The target is a VOC domain-containing protein from Bacteria, possibly one domain of a longer chain. The VOC superfamily takes its name from vicinal oxygen chelate, after the metal-centred chemistry of many of its enzymes. The target chain reads: MIKEIVYELDPNHIGIIIPCEIKNKIEKDSGNFFVEDKIQGVSVCFVWDESMNIFKEYITQEGRAKNYKLGYNHICFDIDTHHEMRKLHKKILKSRLGVRLTLPEPSPTKQCNIVTFYKILGLGIVEFNILD

The site runs from Leu93 to Glu105 and returns at Lys119, Ile120 and Leu121. It mixes greasy side chains, among them Leu97, Val99, Leu101 and Leu103, with the positive charges of Arg96, Arg100 and Lys119. Part of it is strand and loop, where backbone groups can also be reached.

The binder is a minibinder of 66 residues, which meets the site with its first two helices. It began as: SKEELRQRIIFNLFVLFKSLIPIGGKNKALAEDLIEQIMDFLKVAKENGLDVEEILREVKEKLERS

Computed backbone of the complex, before any changes:
């Protein structure tokens, strides 16, 4: 089952859409700074969440994210190689449970390498970070 | 089931069209990939005896409400 296969992968982060007004509070509380993603027209800040044992990627509601709902947006999983990503892609499409939203492309952040986004029934928006 | 497949196709087409519309001419490679996925789902619908015209009508209605 696709859900079981995806959840066997190592989580990288969860993406969270925030109002632009709280950027300074997040920077103060976390000690981290927002970095501009000029491609999508947003600012992002990665903050480690000790209770969930995962990074939170705070994303400002602007640019391409202007019409996104505030709060939880997506989960990102690491995948070892492009080969493994191609295998997973075929499984997702064959199952008819999801679609690819973006081609694999370099991430503008240091948290990820090559990223691709999917919409998967039952999981929502799922990002895969290809490590090789 | 045939009805379960139909609903999955409608959902996937809705997501693909919703993703395709705002691209315009800004990313040709992505647009082509989304269109290829759309065409693949329409082919699957036809091969499984589903009414493609009806499916597209339902997808259009969902897009208009979104």
């Amino acid at each position: 089952m696709i859900k079981e296969i995806v959840y066997e992968l190592d989580p990288n982060h969860i993406g969270i859409i925030i109002p632009c007004e709280i950027k300074n509070k997040i920077e103060k509380d976390s000690g981290n700074f927002f970095v501009e993603d000029k491609i999508q027209g947003v600012s992002v800040c990665f903050v480690w969440d000790e209770s969930m044992n995962i990074f939170k990627e705070y994303i400002t509601q602007e640019g391409r994210a202007k019409n996104y709902k505030l709060g939880y947006n997506h989960i990102c999983f690491d995948i070892d190689t492009h080969h493994e990503m191609r295998k997973l892609h075929k499984k997702i499409l064959k199952s008819r449970l999801g679609v690819r939203l973006t081609l694999p492309e370099p991430s503008p952040t240091k948290q990820c390498n090559i990223v691709t986004f999917y919409k998967i029934l039952g999981l929502g928006i799922v990002e895969f970070n290809i490590l090789d | 089931s045939k009805e379960e497949l139909r609903q999955r196709i409608i959902f996937n087409l809705f997501v693909l069209f919703k993703s395709l519309i705002p691209i315009g001419g800004k990313n040709k490679a992505l647009a082509e990939d989304l269109i290829e996925q759309i065409m693949d789902f329409l082919k699957v619908a036809k091969e499984n005896g589903l009414d493609v015209e009806e499916i597209l009508r339902e997808v259009k209605e969902k897009l208009e409400r979104s």

In that design, helix 1 set Leu5 against target Arg96, Phe11 against Lys119, and Val15 and Leu16 against Val99. The side chains of binder Arg8 and Asn12 hydrogen-bonded to the target backbone at Ser95 and Arg96. On helix 2, Leu30 met Thr102, Asp33 formed a salt bridge with Arg100, Gln37 hydrogen-bonded to the backbone of Arg100, and Phe41 and Val44 lay against Arg96. Every structure here is a computer model, and every effect on binding is a prediction from scoring those models, not a measurement.

The first round combined S19F + F41N, one change late in helix 1 and one on helix 2. Together they were expected to hurt badly, so the starting design remained the incumbent. Ser19 had only grazed target Leu101, while Phe41 had covered Arg96 and Val99. The model found no dependable placement for the double variant, so its contacts cannot be read, nor the blame divided.

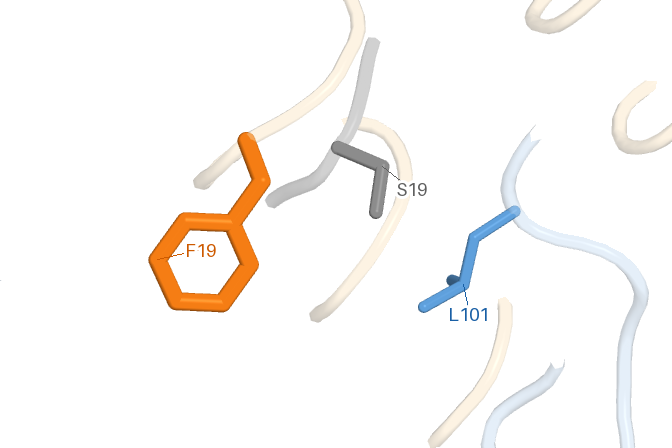
S19F, with the old side chain in gray, the new one in orange and target Leu101 in blue, laid onto the earlier design's pose. Here and below, any dashes link polar atoms that lie close in one sampled model; only those that persist from model to model count as bonds in the text.

Next came L34Y, on the face of helix 2 near Arg100 and Leu101. This change was expected to hurt, and the incumbent stayed. Leu34 had made only slight contact with those two residues; Tyr34 lay against Leu101 and hydrogen-bonded to its backbone. On paper that is a gain, so the listed contacts do not explain the loss.

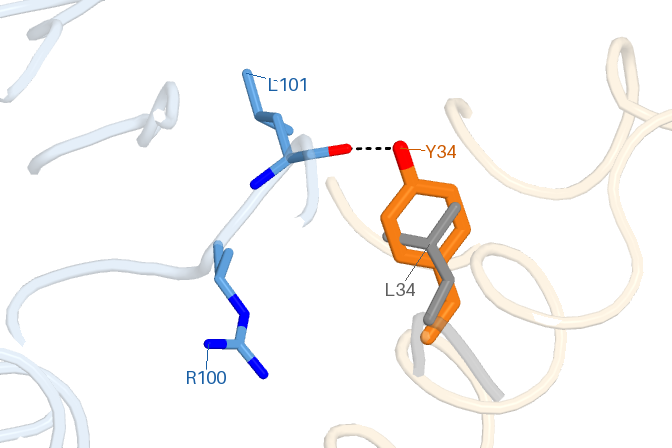
L34Y beside target Arg100 and Leu101.

The next round paired L16V + F41L, trimming one hydrophobic residue on each helix. A large loss was predicted, and neither change was kept. Leu16 had rested on Val99, and Phe41 on Val99 and Arg96. Both replacements are still greasy but smaller, so poorer filling around Val99 is a possible reason. With no trustworthy pose, that remains an inference about the pair.

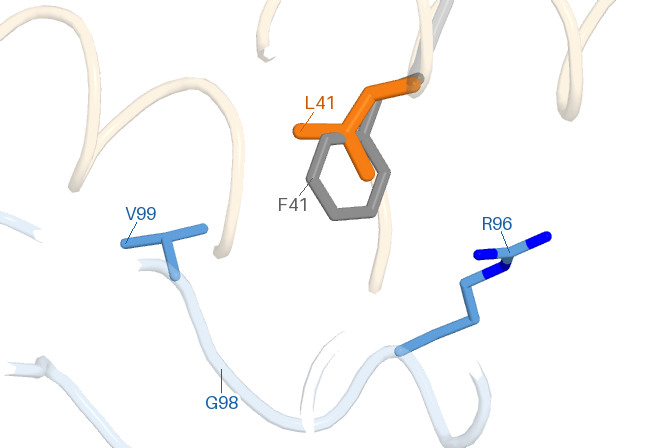
F41L near target Arg96, Gly98 and Val99, laid onto the earlier design's pose.

F11V + L16M followed, both on helix 1. The pair was expected to hurt badly, leaving the starting design in place. Phe11 had covered the target's Lys119, and Leu16 had covered Val99. Valine is much smaller than phenylalanine and has no aromatic ring, which may have cost cover over Lys119, but the model was unsure of the whole arrangement and the two changes cannot be separated.

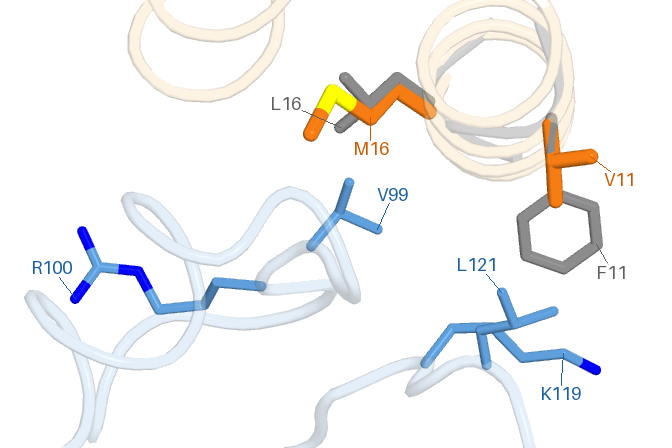
F11V + L16M near target Val99, Arg100, Lys119 and Leu121, laid onto the earlier design's pose.

S19L was then tried alone. It was expected to hurt, though not drastically, and the incumbent held. Where Ser19 had merely brushed Leu101, Leu19 rested firmly on it. Greasy against greasy is normally favorable, so the contacts leave this result unexplained.

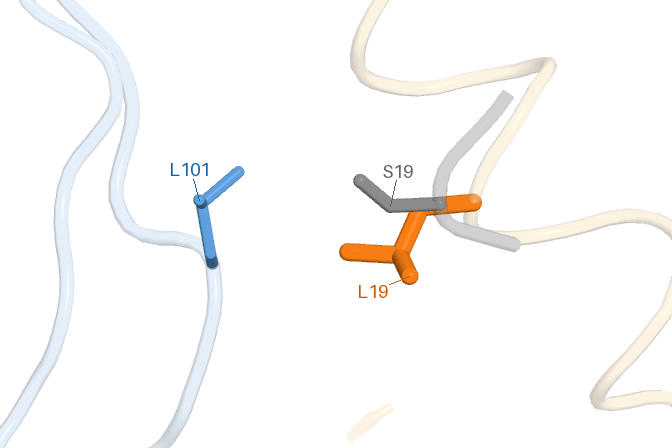
S19L beside target Leu101.

In the following round, Q37L altered the middle of helix 2. Binding was expected to suffer greatly, and Gln37 was retained. Its side chain had hydrogen-bonded to the backbone of Arg100 while also lying against that residue. Leucine cannot form such a bond, and this loss probably contributed to the model's failure to settle on a convincing interface.

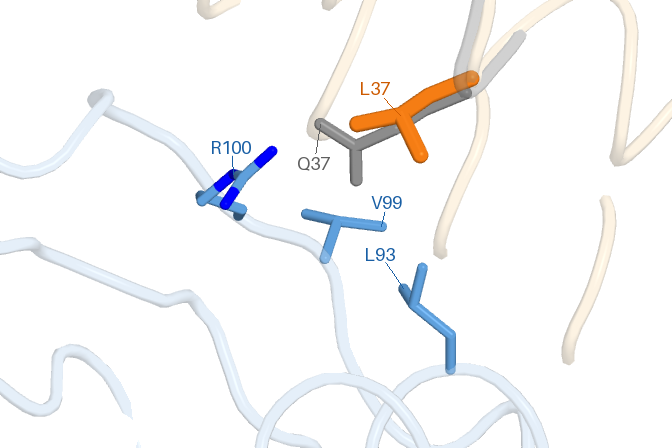
Q37L near target Leu93, Val99 and Arg100, laid onto the earlier design's pose.

R8E + F11A changed two helix 1 positions at once. The combination was expected to hurt severely, so both original residues stayed. Arg8 had bonded to the backbone of Ser95 and covered Arg96 and Leu97; Phe11 had covered Lys119. Glutamate reverses the charge at position 8, and alanine removes most of the bulk at 11. Either could matter, but no reliable pose emerged to tell them apart.

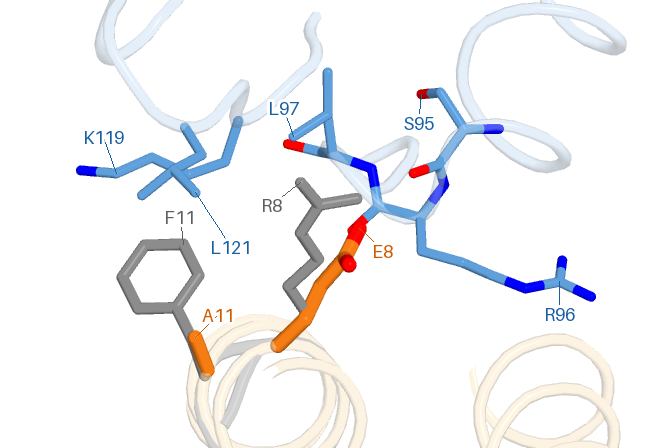
R8E + F11A near target Ser95, Arg96, Leu97, Lys119 and Leu121, laid onto the earlier design's pose.

L16P placed a proline within helix 1, opposite Val99. It was expected to hurt badly, and Leu16 stayed. Proline lacks the backbone hydrogen that helices use for their internal bonds, so a disturbed helix is the likely reason. The model offered no interface worth interpreting.

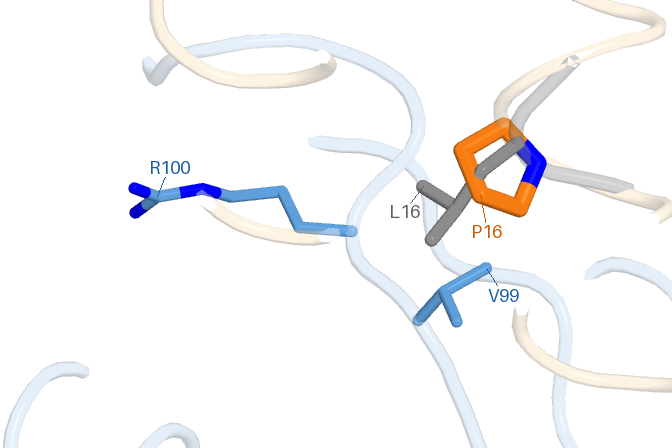
L16P near target Val99 and Arg100, laid onto the earlier design's pose.

Position 16 changed again in L16E + F41M, this time alongside the helix 2 phenylalanine. Much weaker binding was predicted, and the incumbent did not move. Both original residues had rested on Val99. Glutamate would bring a charge to that greasy contact, a plausible source of harm, though F41M may have shared in it and the predicted placement was too uncertain to show how.

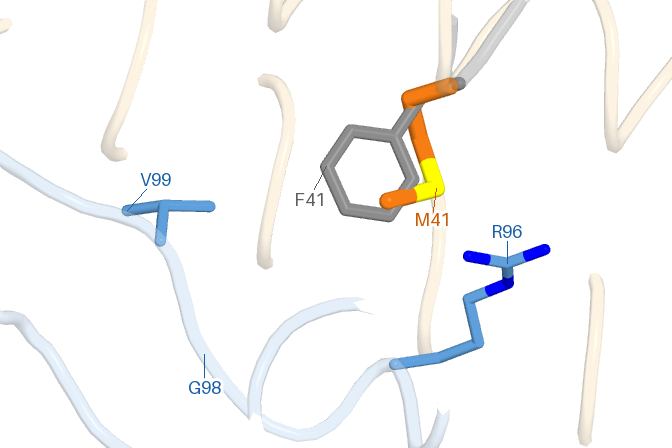
F41M near target Arg96, Gly98 and Val99, laid onto the earlier design's pose.

V15N + L30G removed a greasy side chain from each helix. The pair was expected to hurt badly and was dropped. Val15 had touched Val99 and Lys119, and Leu30 had touched Thr102. Asparagine is polar and glycine has no side chain to offer, so lost hydrophobic cover may explain the result. No firm pose was available to apportion it.

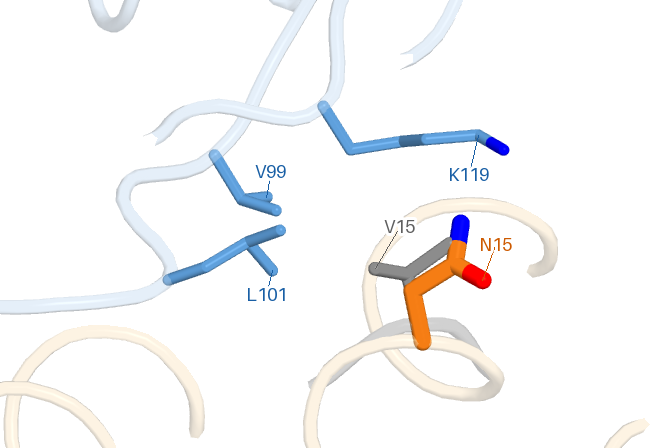
V15N near target Val99, Leu101 and Lys119, laid onto the earlier design's pose.

F41N then appeared by itself on the starting design. It was expected to help, and became the new incumbent. Phe41 had covered Arg96 and Val99; Asn41 only skimmed Arg96. Elsewhere, the binder's Phe11 now reached Ile120, Asn12 reached Gly98, and Asp40 formed a salt bridge with Arg96. The smaller side chain may have left Arg96 freer to pair with Asp40, whose opposite charge suits it.

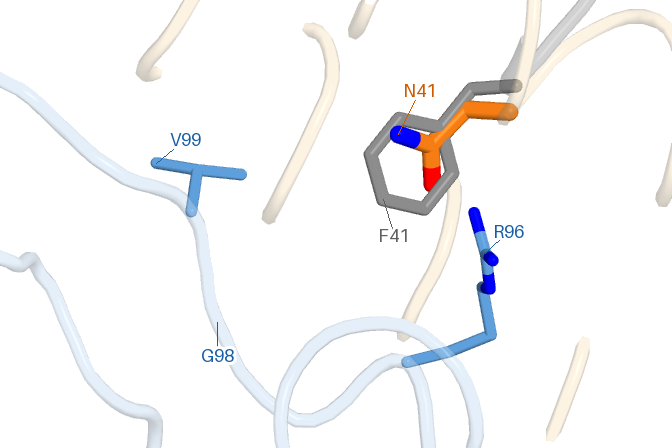
F41N near target Arg96, Gly98 and Val99.

With Asn41 in place, K18E + S19F changed two neighbors on helix 1. The pair was expected to help, and both were carried forward with F41N. Residue 18 had no steady target contact before or after. Phe19 lay on Leu101, which Ser19 had only grazed, and its greasy aromatic ring may account for part of the gain. Yet Phe19 and Asn41 had fared badly together in the first round, when residue 18 was lysine. Glu18 therefore seems to matter in this combination, for a reason the contacts do not reveal.

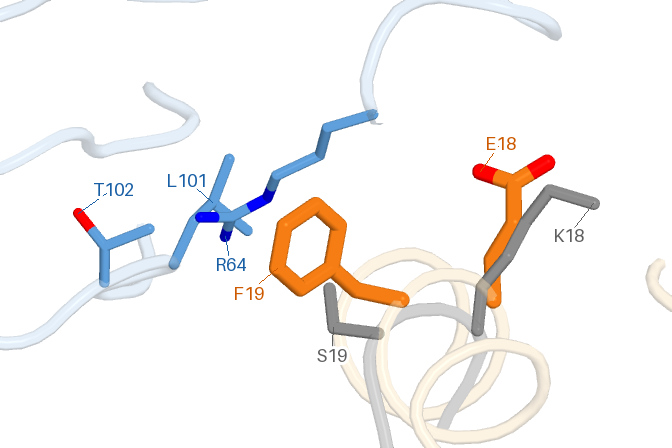
K18E + S19F near target Arg64, Leu101 and Thr102.

R8K was next tested on this improved incumbent. It was expected to hurt, so Arg8 stayed. Lysine kept the positive charge and the contacts with target Arg96 and Leu97, but the hydrogen bond to the backbone of Ser95 was gone. That missing bond is the likeliest reason for the decline.

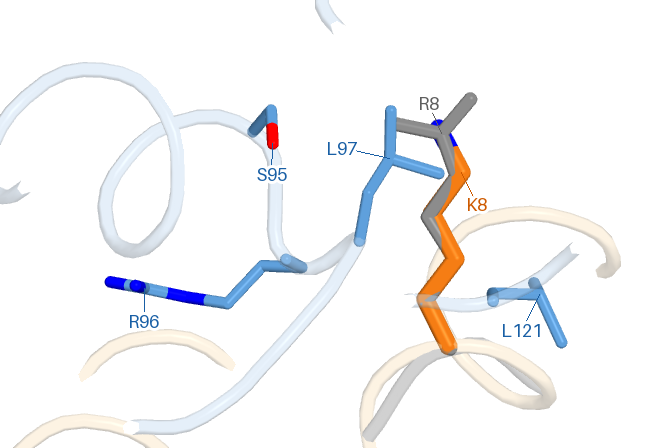
R8K near target Ser95, Arg96, Leu97 and Leu121.

R8K + A31S repeated the lysine and added a small polar change on helix 2. Again the outcome was expected to hurt, and the incumbent was unchanged. Lys8 kept its neighbors and lacked the bond to Ser95, as before. Residue 31 had no steady target contact in either form, so the lost bond remains the simplest explanation.

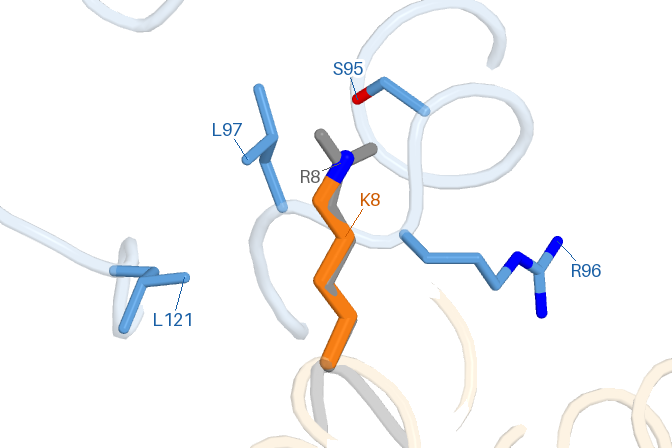
R8K, from the R8K + A31S variant, near target Ser95, Arg96, Leu97 and Leu121.

R8K + L30N joined the same lysine to a polar residue opposite Thr102. This was expected to hurt badly, more than R8K had alone, and neither change was adopted. Leu30 had supplied a greasy contact that asparagine, being polar, replaces poorly; that may be the added cost. The model gave no settled pose to confirm it.

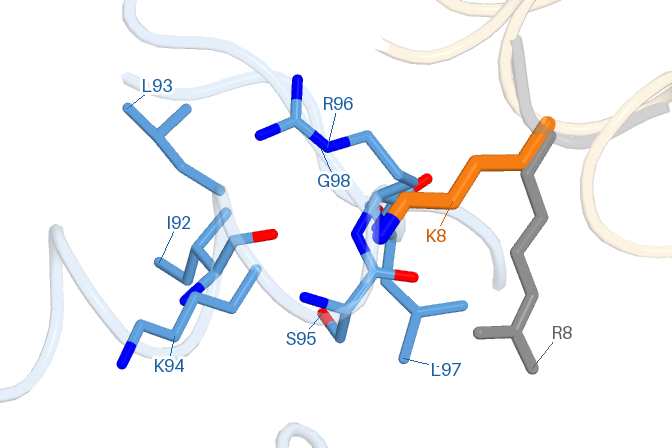
R8K, from the R8K + L30N variant, near target residues Ile92 to Gly98, laid onto the earlier design's pose.

N41E returned to helix 2, where Asn41 skimmed Arg96. A large loss was predicted, and Asn41 was retained. A negative charge near an arginine might look attractive, but Asp40 already paired with Arg96 in the incumbent. Without a credible pose, the contacts do not say why glutamate failed to suit.

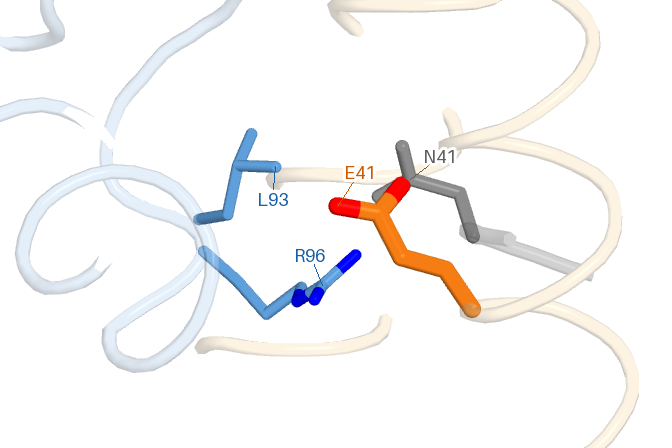
N41E near target Leu93 and Arg96, laid onto the earlier design's pose.

R8K + L30I kept position 30 greasy but changed its shape. The pair was expected to hurt badly, again beyond R8K alone, and the incumbent stood. Isoleucine is about as large and hydrophobic as leucine but branches differently, so shape may matter opposite Thr102. The interface could not be modelled with confidence, which leaves this tentative.

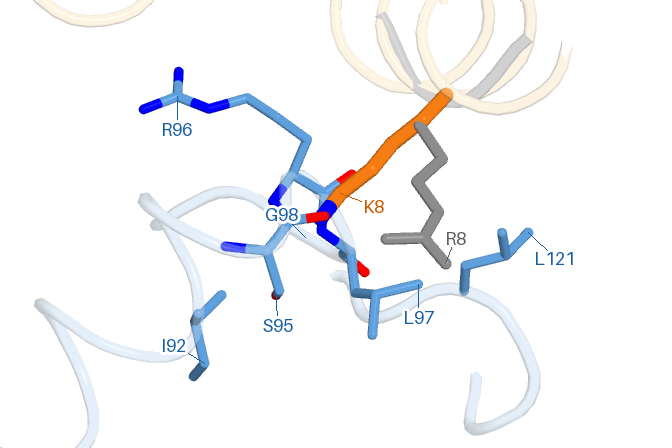
R8K, from the R8K + L30I variant, near target Ile92, Ser95, Arg96, Leu97, Gly98 and Leu121, laid onto the earlier design's pose.

V44P placed a proline on helix 2, where Val44 lay against Arg96. It was expected to hurt badly, and Val44 stayed. Pro44 still touched Arg96, and the backbone of Asp40 gained a hydrogen bond to that arginine. The visible contacts therefore do not account for the loss; proline's poor fit within a helix is the probable cause.

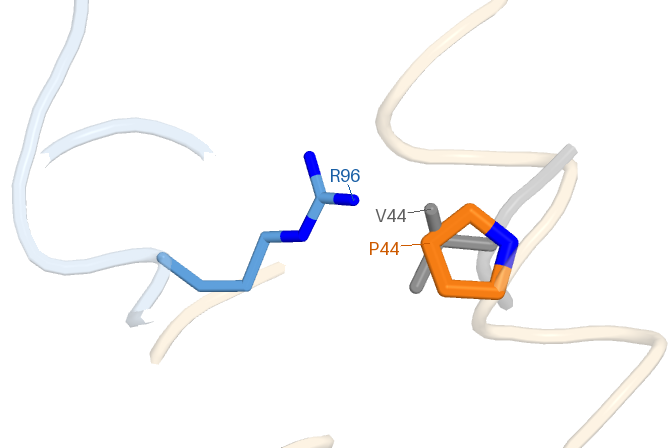
V44P beside target Arg96.

The best design carries K18E + S19F + F41N and is expected to bind far better than the starting one, though whether it binds at all is unknown. Its sequence is: SKEELRQRIIFNLFVLFEFLIPIGGKNKALAEDLIEQIMDNLKVAKENGLDVEEILREVKEKLERS

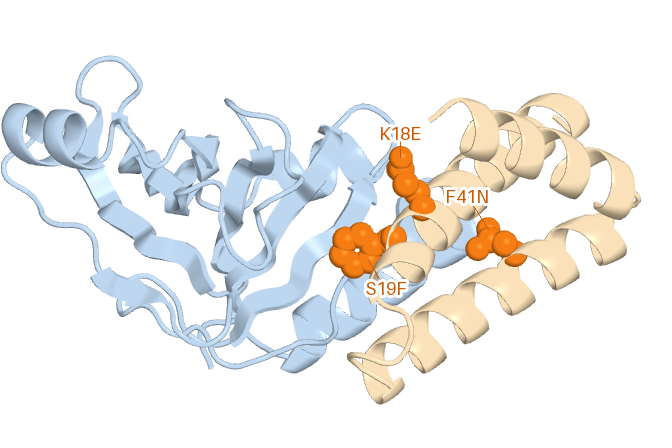
The whole final complex, with the target in pale blue, the binder in pale orange and the side chains that differ from the start as orange spheres.

What the predictions favor at this site is a greasy helix 1 flanked by well-placed polar groups. Leu16 should stay opposite Val99: proline alone was costly there, and valine, methionine and glutamate each failed in company with another change. Phe11 and Val15 appear to want their hydrophobic bulk, though they were only changed in pairs. Position 8 favors arginine, which reaches the backbone of Ser95 as lysine did not. Phe19 suits Leu101 in the company of Glu18 and Asn41, whereas leucine there did not help the starting design.

On helix 2, Gln37 should keep its bond to the backbone of Arg100. Asp33 and Asp40 supply negative charge for Arg100 and Arg96, although neither was itself tested. Leu30 seems best left as leucine, with the doubt that its replacements always came with other changes. Position 41 favors asparagine over phenylalanine, and glutamate was costly there. Above all, avoid proline within either helix, and do not assume that an added contact means better binding: L34Y and S19L each gained one and were still expected to hurt.